# Side-chain recognition between a nanobody and archease

The target is the protein archease: MKRYEYLEHTGDIGIRAYGGTLEELFINAAQGLLESIVDLSTVGTTTQAEIEVAAESLEELIVAWLDELNFRHEVEEVFFRRVEIREISEAPYRLVAVAYGEPVNLAKHVVYTEIKSVTYHQLIVEQTPDNRWMAQVIFDL

The starting binder is a 115-residue nanobody (VHH): QLQLVESGGGLVQAGGSMRLSCAASRNIVDYAVGWHRQAPGKQRELVAKIYRTFIKYADSVKGRFTISRDNTKNTVYLQMNSLKVEDTAVYYCAALERGRRDEYWGQGTQVTVSS

The two are predicted to dock like this:
């Protein structure tokens, strides 16, 4: 099953992520974000960050989730390689997770780009008739 | 618009202590907040920053300075102990907003450490 794919035709980065559950969807969306920033094969997992976000809808929750990851990367000066979700719920829309990574080391890490923000532009979060999940998210460069 | 107001600066003898406060005009939970300083003729430098449970200090102040925040008062503090003459500077509070990435600065407060 495809976890995520990159969208074409923009000056920004867009992803479409998939999951059999809401948890898998949010994990796969996060992996798409992380891989757009850095070659994940060059990033170790010697540090971790605990993340908690809340929102008023699934659309707001996925944006809050991805934006928090990007903001933590920026503020804490770490690259994240992977995430684990501890809790995710609807009504209340809330997510608790751990992100694993290591401090930025430009001699080691192969950096692709910086992401300015996670946007609401063309944002989609939906469950298909077969109960699988899809999300589309655009990252502003 | 977020407004930041620093207070607590002044004159202190070397070896002394001082606590700076940065009062924000609204909730700062979703902001990374930092203290910066600028000594005469030098570039502005980061002193300490805080976001959620993450805290970072400049090497020159580790073990002497402590950053903390009280979200119920929308205030970030810088406790400065074992002050040195080289700590003399204007201290600025700055906040970086998650999401929009807007950056806000206070007016600064003078800290003068005399020998």
């Amino acid at each position: 099953m495809k976890r995520y794919e990159y969208l074409e035709h923009t000056g920004d980065i867009g992803i479409r992520a998939y999951g059999g559950t809401l948890e898998e969807l949010f994990i796969n969306a996060a992996q798409g974000l992380l891989e757009s920033i850095v070659d994940l094969s060059t990033v170790g997992t010697t540090t971790q960050a605990e993340i908690e976000v809340a929102a008023e809808s699934l659309e707001e929750l996925i944006v809050a989730w991805l934006d928090e990851l990007n903001f933590r990367h920026e503020v804490e000066e770490v690259f994240f390689r992977r995430v684990e979700i501890r809790e995710i719920s609807e009504a209340p829309y809330r997510l608790v997770a751990v992100a694993y990574g290591e401090p930025v080391n430009l001699a080691k890490h192969v950096v692709y780009t910086e992401i300015k923000s996670v946007t609401y532009h063309q944002l989609i979060v939906e469950q298909t008739p077969d109960n699988r999940w899809m999300a589309q998210v655009i990252f502003d460069l | 618009q977020l407004q930041l107001v620093e207070s607590g600066g002044g004159l202190v003898q070397a070896g002394g202590s001082m606590r700076l406060s940065c009062a924000a005009s609204r909730n700062i939970v979703d902001y990374a907040v930092g203290w910066h300083r600028q000594a005469p003729g030098k570039q502005r430098e980061l002193v300490a920053k805080i976001y959620r449970t993450f805290i970072k200090y400049a090497d020159s102040v580790k073990g002497r300075f402590t950053i903390s925040r009280d979200n119920t008062k929308n205030t970030v503090y810088l406790q400065m102990n074992s002050l040195k003459v080289e700590d003399t500077a204007v201290y600025y509070c700055a906040a970086l907003e998650r999401g929009r990435r807007d950056e806000y600065w206070g007016q600064g407060t003078q800290v003068t450490v005399s020998s």

Residues are numbered sequentially along each chain, without an antibody numbering scheme. All structures and binding outcomes here are predictions, with no experimental measurement behind them.

The site centres on a helical stretch of archease, where hydrophobic F71 and V75 lie among acidic D67, E68, E74 and E76 and basic R72, with E77 in the adjoining loop. In the starting design, which is the first baseline, binder CDR1 meets target F71 and V75, CDR2 spans target E68 to E77, and CDR3 faces target F71 and the acids around it.

## Design 1: E97→W

The E97→W substitution is predicted to reduce affinity for the target sharply. Binder E97, in CDR3, only grazes target F71, yet with tryptophan the nanobody can no longer be placed reliably on archease. So marginal a contact does not explain the loss, although a bulky indole might disturb the shape of the loop. E97 stays.

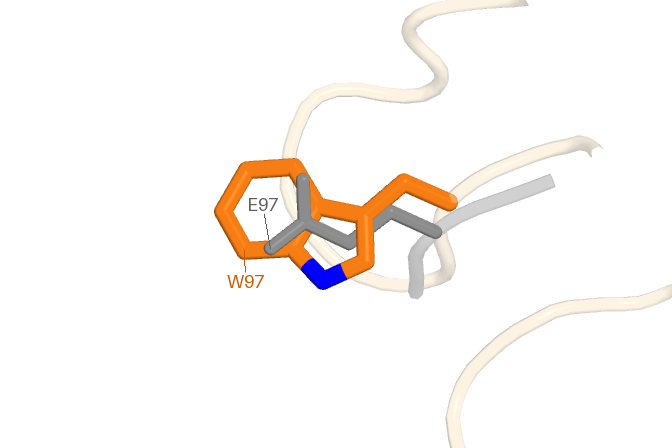
E97→W, with the old side chain gray and the new one orange; target residues, blue in close-ups, are too distant to be drawn here. These views use one predicted model apiece and draw its polar contacts as dashes; the text follows the consensus of the predictions, so the two can differ.

## Design 2: R101→N

For R101→N, the prediction is essentially no change in binding. Binder R101, in CDR3, forms salt bridges with target D67 and E74 and rests against target F71. The shorter, neutral asparagine keeps no lasting contact, and the backbone hydrogen bond from binder G99 to target D67 also goes, while binder Y51 gains packing against target V75. The arginine's contacts appear dispensable or compensated in this setting. The baseline is unchanged.

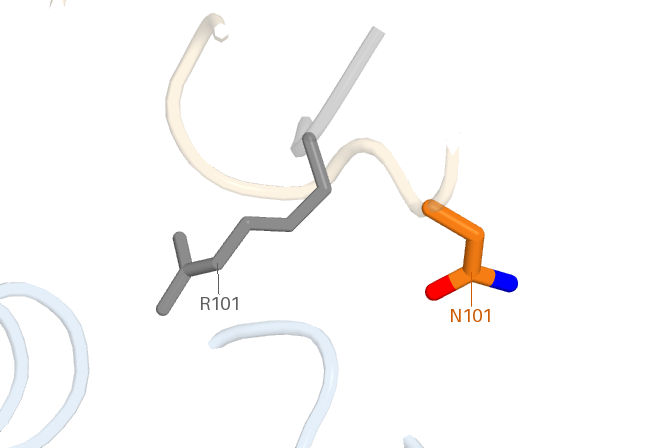
R101→N, with the old binder superimposed on the new pose and no target residue near enough to draw.

## Design 3: A32→K

The A32→K variant's affinity is estimated to be far lower than the baseline's. Binder A32, in CDR1, sets its methyl group against target F71 and V75. Lysine retains the F71 contact and forms a salt bridge with target D67, but loses V75, and the nanobody sits differently. A long, charged side chain probably cannot fit this hydrophobic spot without displacing the binder. Alanine is kept.

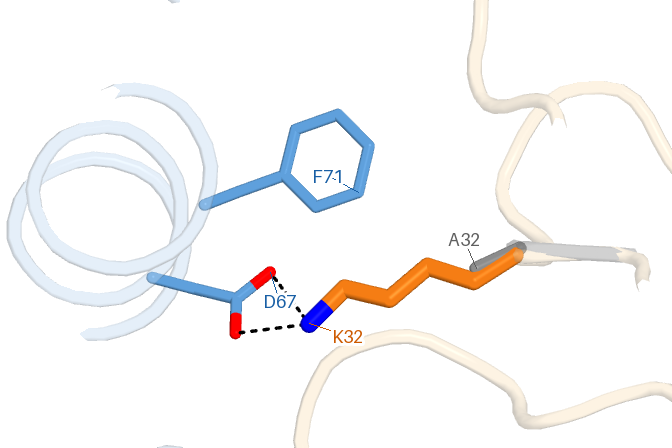
A32→K beside target D67 and F71, with the old binder superimposed on the new pose.

## Design 4: V29→I/R52→N/R98→K

Carrying V29→I/R52→N/R98→K, the nanobody is expected to bind more strongly than the baseline. Binder position 29, in CDR1, has no persistent target contact with either side chain. In CDR2, R52→N removes a positive charge near target R72 and leaves only a glancing contact. In CDR3, K98 preserves the arginine's salt bridge to target E68 and its packing against E68 and F71, but gives up the bridge to target D67. Binder Y51 also gains contact with target V75.

This comparison alone cannot divide the credit among the mutations. All three pass into the new baseline.

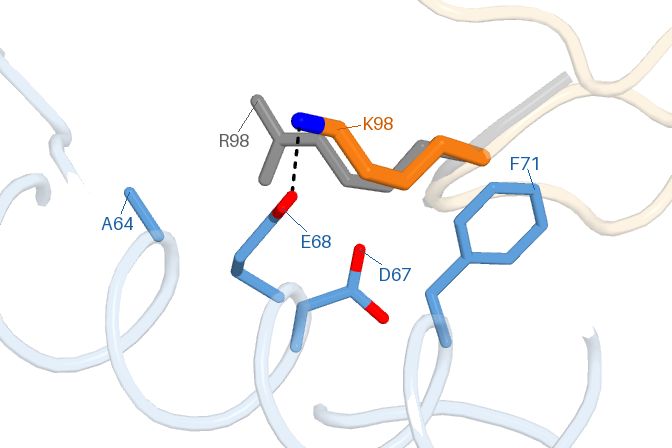
R98→K with target A64, D67, E68 and F71.

## Design 5: K98→R

Binding of the K98→R variant is computed to be weaker than that of the baseline. The restored arginine still pairs with target E68 and lies against target F71, but lacks the lysine's packing against E68. Since both residues are positive, the preference probably reflects shape, with lysine's slender end fitting better than a broad guanidinium group. This isolated reversal supports a contribution from K98 in design 4, and lysine stays.

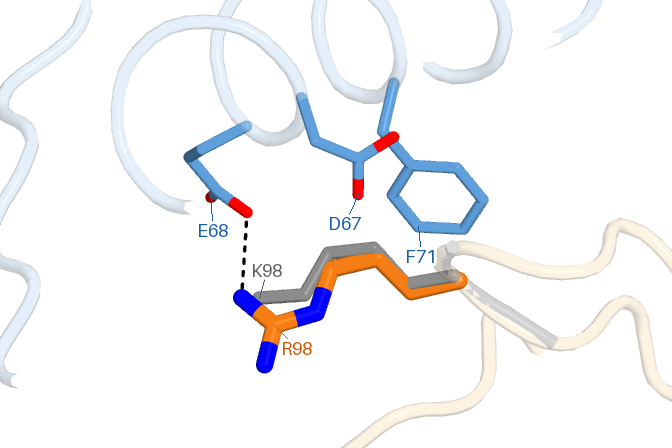
K98→R with target D67, E68 and F71.

## Design 6: K98→I

The complex bearing K98→I is predicted to be much looser than the baseline complex. Binder K98 offers both a hydrocarbon stem for packing against target E68 and F71 and a terminal charge for pairing with E68. With isoleucine, no dependable binding geometry emerges. A short, branched hydrophobe presumably lacks both the reach and the charge for this acidic edge of the site. K98 is retained.

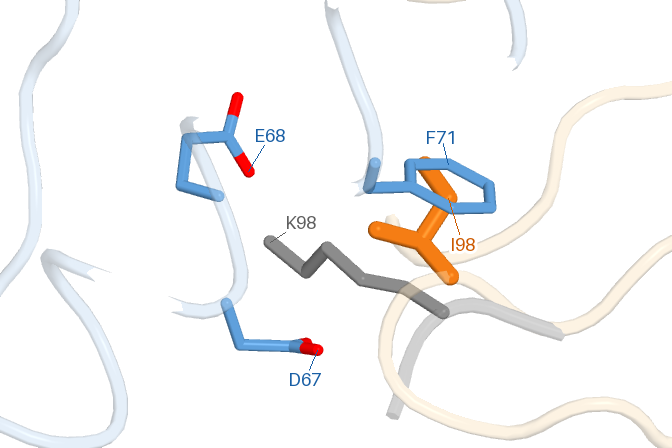
K98→I overlaid on the earlier design's pose, with target D67, E68 and F71.

## Design 7: N52→R

The N52→R substitution enhances predicted affinity for the target. Binder N52 only brushes target R72, and arginine makes similarly light contact with target E68 and R72, while binder Y51 loses its packing against target V75. These contacts do not account for the gain, though a positive charge may suit the generally acidic surroundings.

The result suggests that R52→N was not the helpful part of design 4, even though it removed an apparent repulsion. R52 returns to the baseline, alongside I29 and K98.

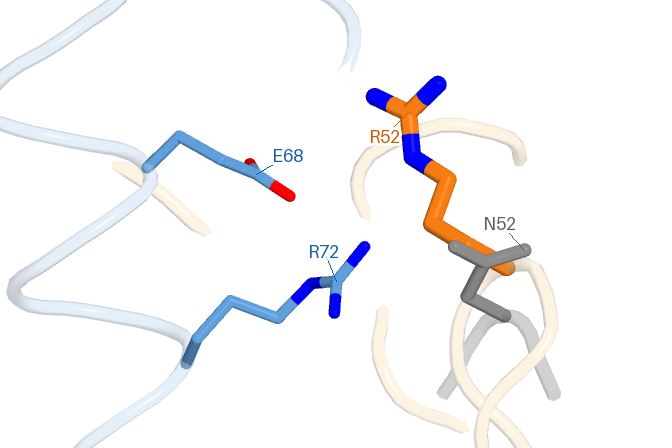
N52→R with target E68 and R72.

## Design 8: K49→W

For K49→W, the prediction is a large loss of binding. In the baseline, K49 of binder CDR2 donates a hydrogen bond to the backbone of target V75 and forms a salt bridge with target E77. Tryptophan makes no sustained contact, and the bridge between binder R101 and target D67 disappears too. A backbone carbonyl and a carboxylate are natural partners for a flexible ammonium group, which a rigid, neutral ring probably cannot replace. K49 stays.

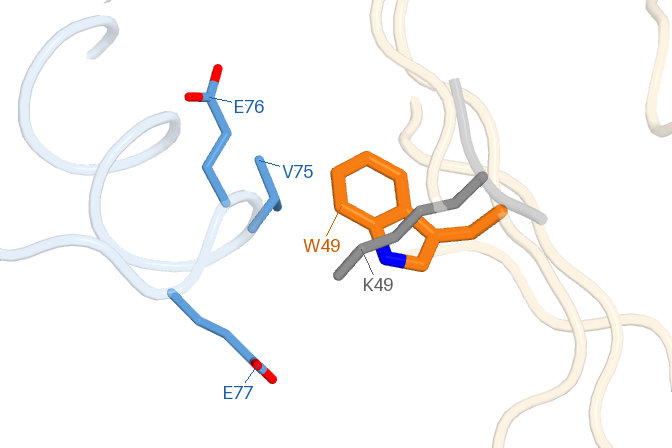
K49→W with target V75, E76 and E77.

## Design 9: Y51→I

The Y51→I variant's affinity is estimated to fall far below the baseline's. Binder Y51, in CDR2, hydrogen-bonds to target E68 and nestles against target E68, F71 and R72. The isoleucine variant has no well-defined position on archease. Tyrosine seems suited to this mixed surface because it joins a broad ring to a polar tip, and isoleucine supplies neither. The baseline keeps Y51.

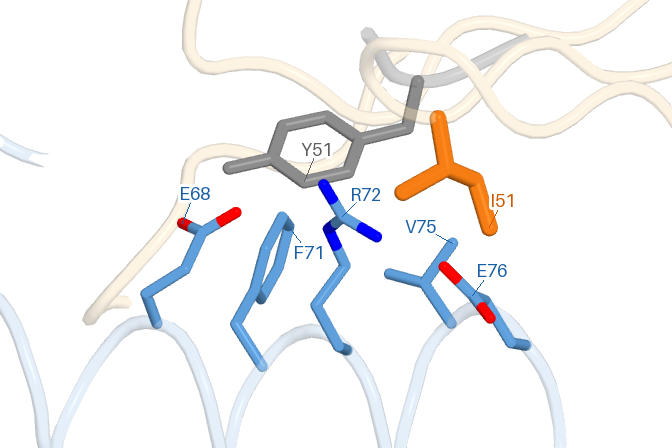
Y51→I overlaid on the earlier design's pose, with target E68, F71, R72, V75 and E76.

## Design 10: E103→P

Carrying E103→P, the nanobody is expected to be a stronger binder than the baseline. Neither residue at this CDR3 position makes a stable target contact, and the changes appear elsewhere in the loop. Binder K98 picks up packing against target E68, a contact also seen in design 4, while binder R101 leaves target D67 and F71.

The effect is presumably indirect. Proline may restrict the loop to a useful shape, or removing a negative charge may ease the approach to an acidic site. P103 joins the baseline.

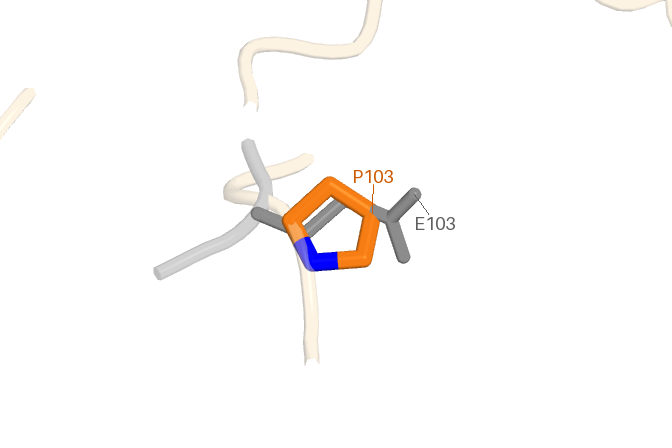
E103→P, with no target residue close enough to appear.

## Design 11: D30→W/Y51→H/F54→I

Binding of the D30→W/Y51→H/F54→I variant is computed to be far weaker than that of the baseline. Before mutation, D30 in binder CDR1 just reaches target F71. Binder Y51 hydrogen-bonds to target E68 and covers E68, F71, R72 and V75, while F54 in binder CDR2 lies against target V75 and E76.

The variant cannot be positioned with confidence. Shrinking two aromatic side chains is a plausible cause, in keeping with design 9, but the added tryptophan could also contribute. None of the mutations is kept.

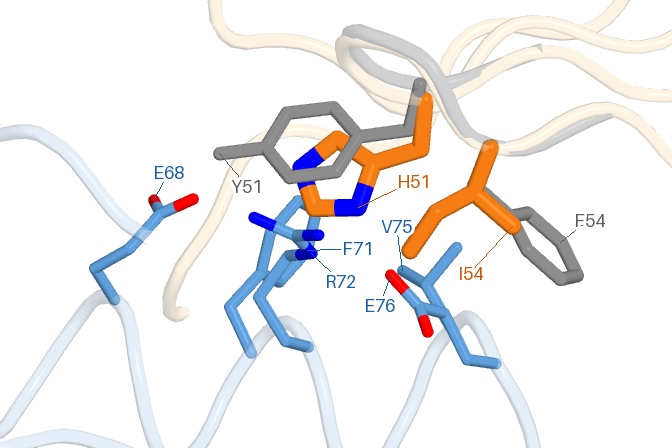
Y51→H and F54→I overlaid on the earlier design's pose, with target E68, F71, R72, V75 and E76.

## Design 12: D30→T/A32→V/K98→R

The complex bearing D30→T/A32→V/K98→R is predicted to be much looser than the baseline complex. All three binder positions border target F71 in the baseline, D30 only faintly, with A32 also meeting target V75 and K98 pairing with target E68. The variant's placement is too uncertain to assign new contacts. Arginine at 98 was unfavorable in design 5, and valine may crowd position 32, but their separate effects here are unknown. The baseline stands.

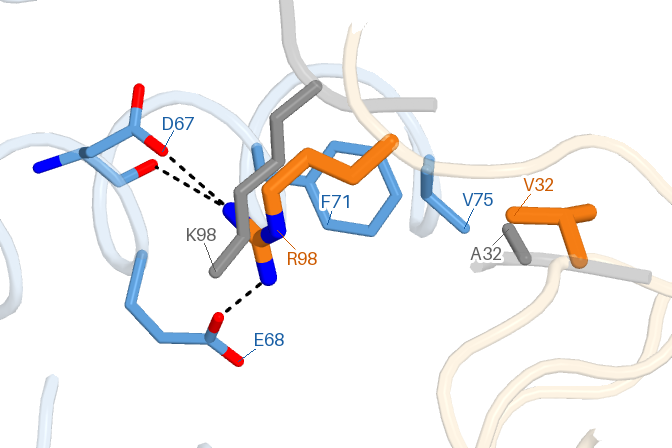
K98→R and A32→V with target D67, E68, F71 and V75.

## Design 13: K98→R

The K98→R substitution, now made alone in the baseline containing P103, greatly reduces predicted affinity. Arginine forms salt bridges with both target D67 and E68 and stays against target F71, but again lacks lysine's packing against E68. An added salt bridge is therefore no guarantee of improvement, perhaps because it costs desolvation or close fit. The contacts do not show why the penalty exceeds that in design 5. Lysine remains.

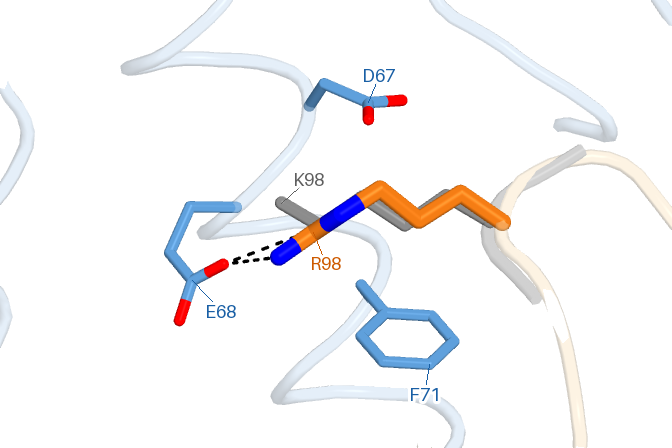
K98→R alongside target D67, E68 and F71.

## Design 14: R101→V

For R101→V, the prediction is a steep drop in binding. In this baseline, binder R101 forms a salt bridge with E114 in a target loop, whereas valine finds no steady partner. Replacing the arginine with asparagine was neutral in design 2, when it had other partners. The E114 bridge may matter more, or β-branched valine may suit the binder loop poorly; both the background and the replacement differ, so the cause is unresolved. R101 is kept.

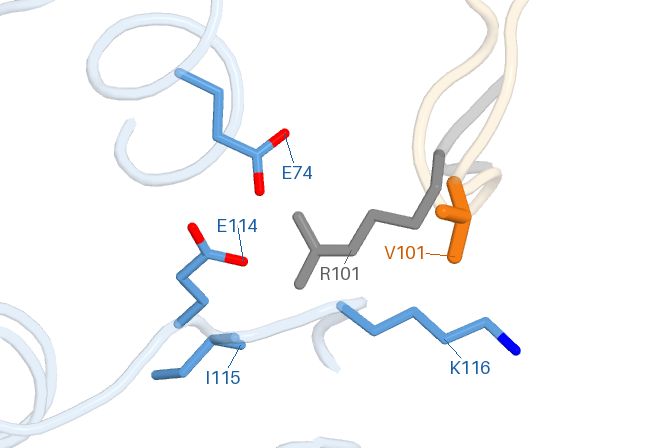
R101→V with target E74, E114, I115 and K116.

## Design 15: A32→Y/K56→Y/L96→I

The A32→Y/K56→Y/L96→I variant's affinity is estimated to be much lower than the baseline's. Before mutation, binder A32 meets target F71 and V75, binder K56 in CDR2 forms a salt bridge with target E77, and binder L96 in CDR3 leans on target F71. No reliable arrangement of the complex is found afterward. Crowding at 32, loss of charge at 56 and altered branching at 96 could each contribute. All three mutations are set aside.

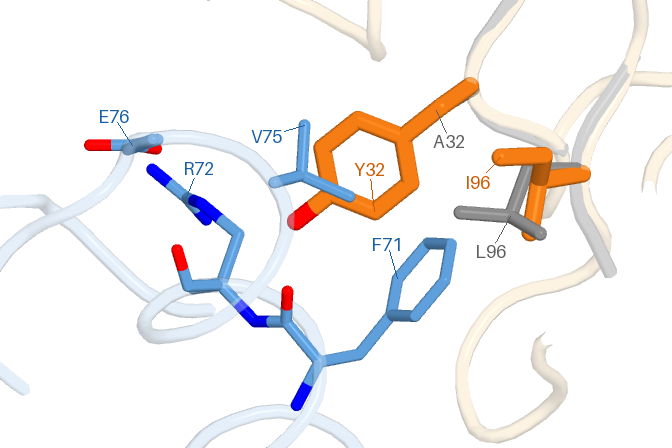
A32→Y and L96→I overlaid on the earlier design's pose, with target F71, R72, V75 and E76.

## Design 16: F54→H

Carrying F54→H, the nanobody is expected to bind more weakly than the baseline. Binder F54 covers target V75 and E76, whereas histidine keeps only E76. Binder R52 also comes up against target R72, bringing like charges together. The smaller, more polar ring is probably a poorer partner for the target's valine. F54 stays.

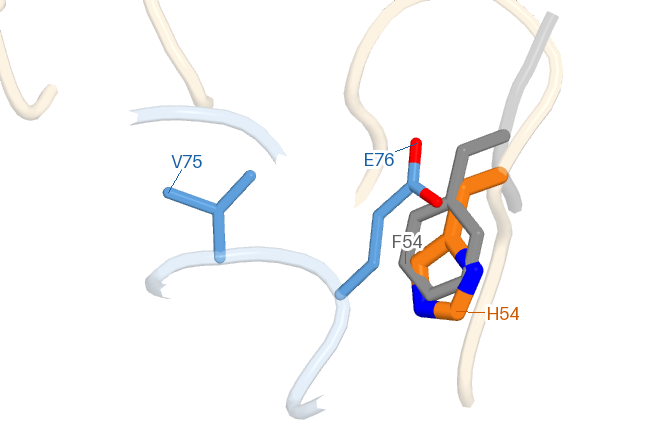
F54→H with target V75 and E76.

## The resulting nanobody

The best of the series is design 10, which differs from the start by V29→I/R98→K/E103→P. It is predicted to bind far better than the starting nanobody, with a confidently modelled interface.

Its sequence is: QLQLVESGGGLVQAGGSMRLSCAASRNIIDYAVGWHRQAPGKQRELVAKIYRTFIKYADSVKGRFTISRDNTKNTVYLQMNSLKVEDTAVYYCAALEKGRRDPYWGQGTQVTVSS

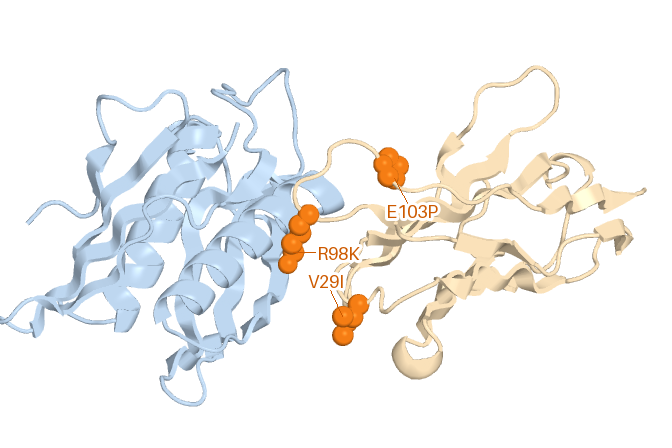
The whole final complex, with archease pale blue, the nanobody pale orange and the side chains that differ from the start as orange spheres.

## What archease asks of a binder

The predictions favor close packing around target F71 and V75, supplied by a small side chain at binder position 32, tyrosine at 51 and a nonpolar aromatic ring at 54. Binder L96 adds to this patch, though it is never varied alone.

Around the patch, they favor positive side chains facing the target's acids: binder K49 and K56 toward target E77, binder K98 toward target E68 and, in the final design, binder R101 toward target E114. At position 98, lysine is preferred to both arginine and isoleucine. Outside the main contacts, binder position 103 fares better with proline than glutamate, and 52 with arginine than asparagine, while the contribution of I29 is never isolated.

The predictions argue against a long side chain at binder position 32, tryptophan at 49 or 97, histidine at 54, and the branched aliphatic replacements tried at 51, 98 and 101. They also caution against trading close packing for an extra salt bridge to target D67.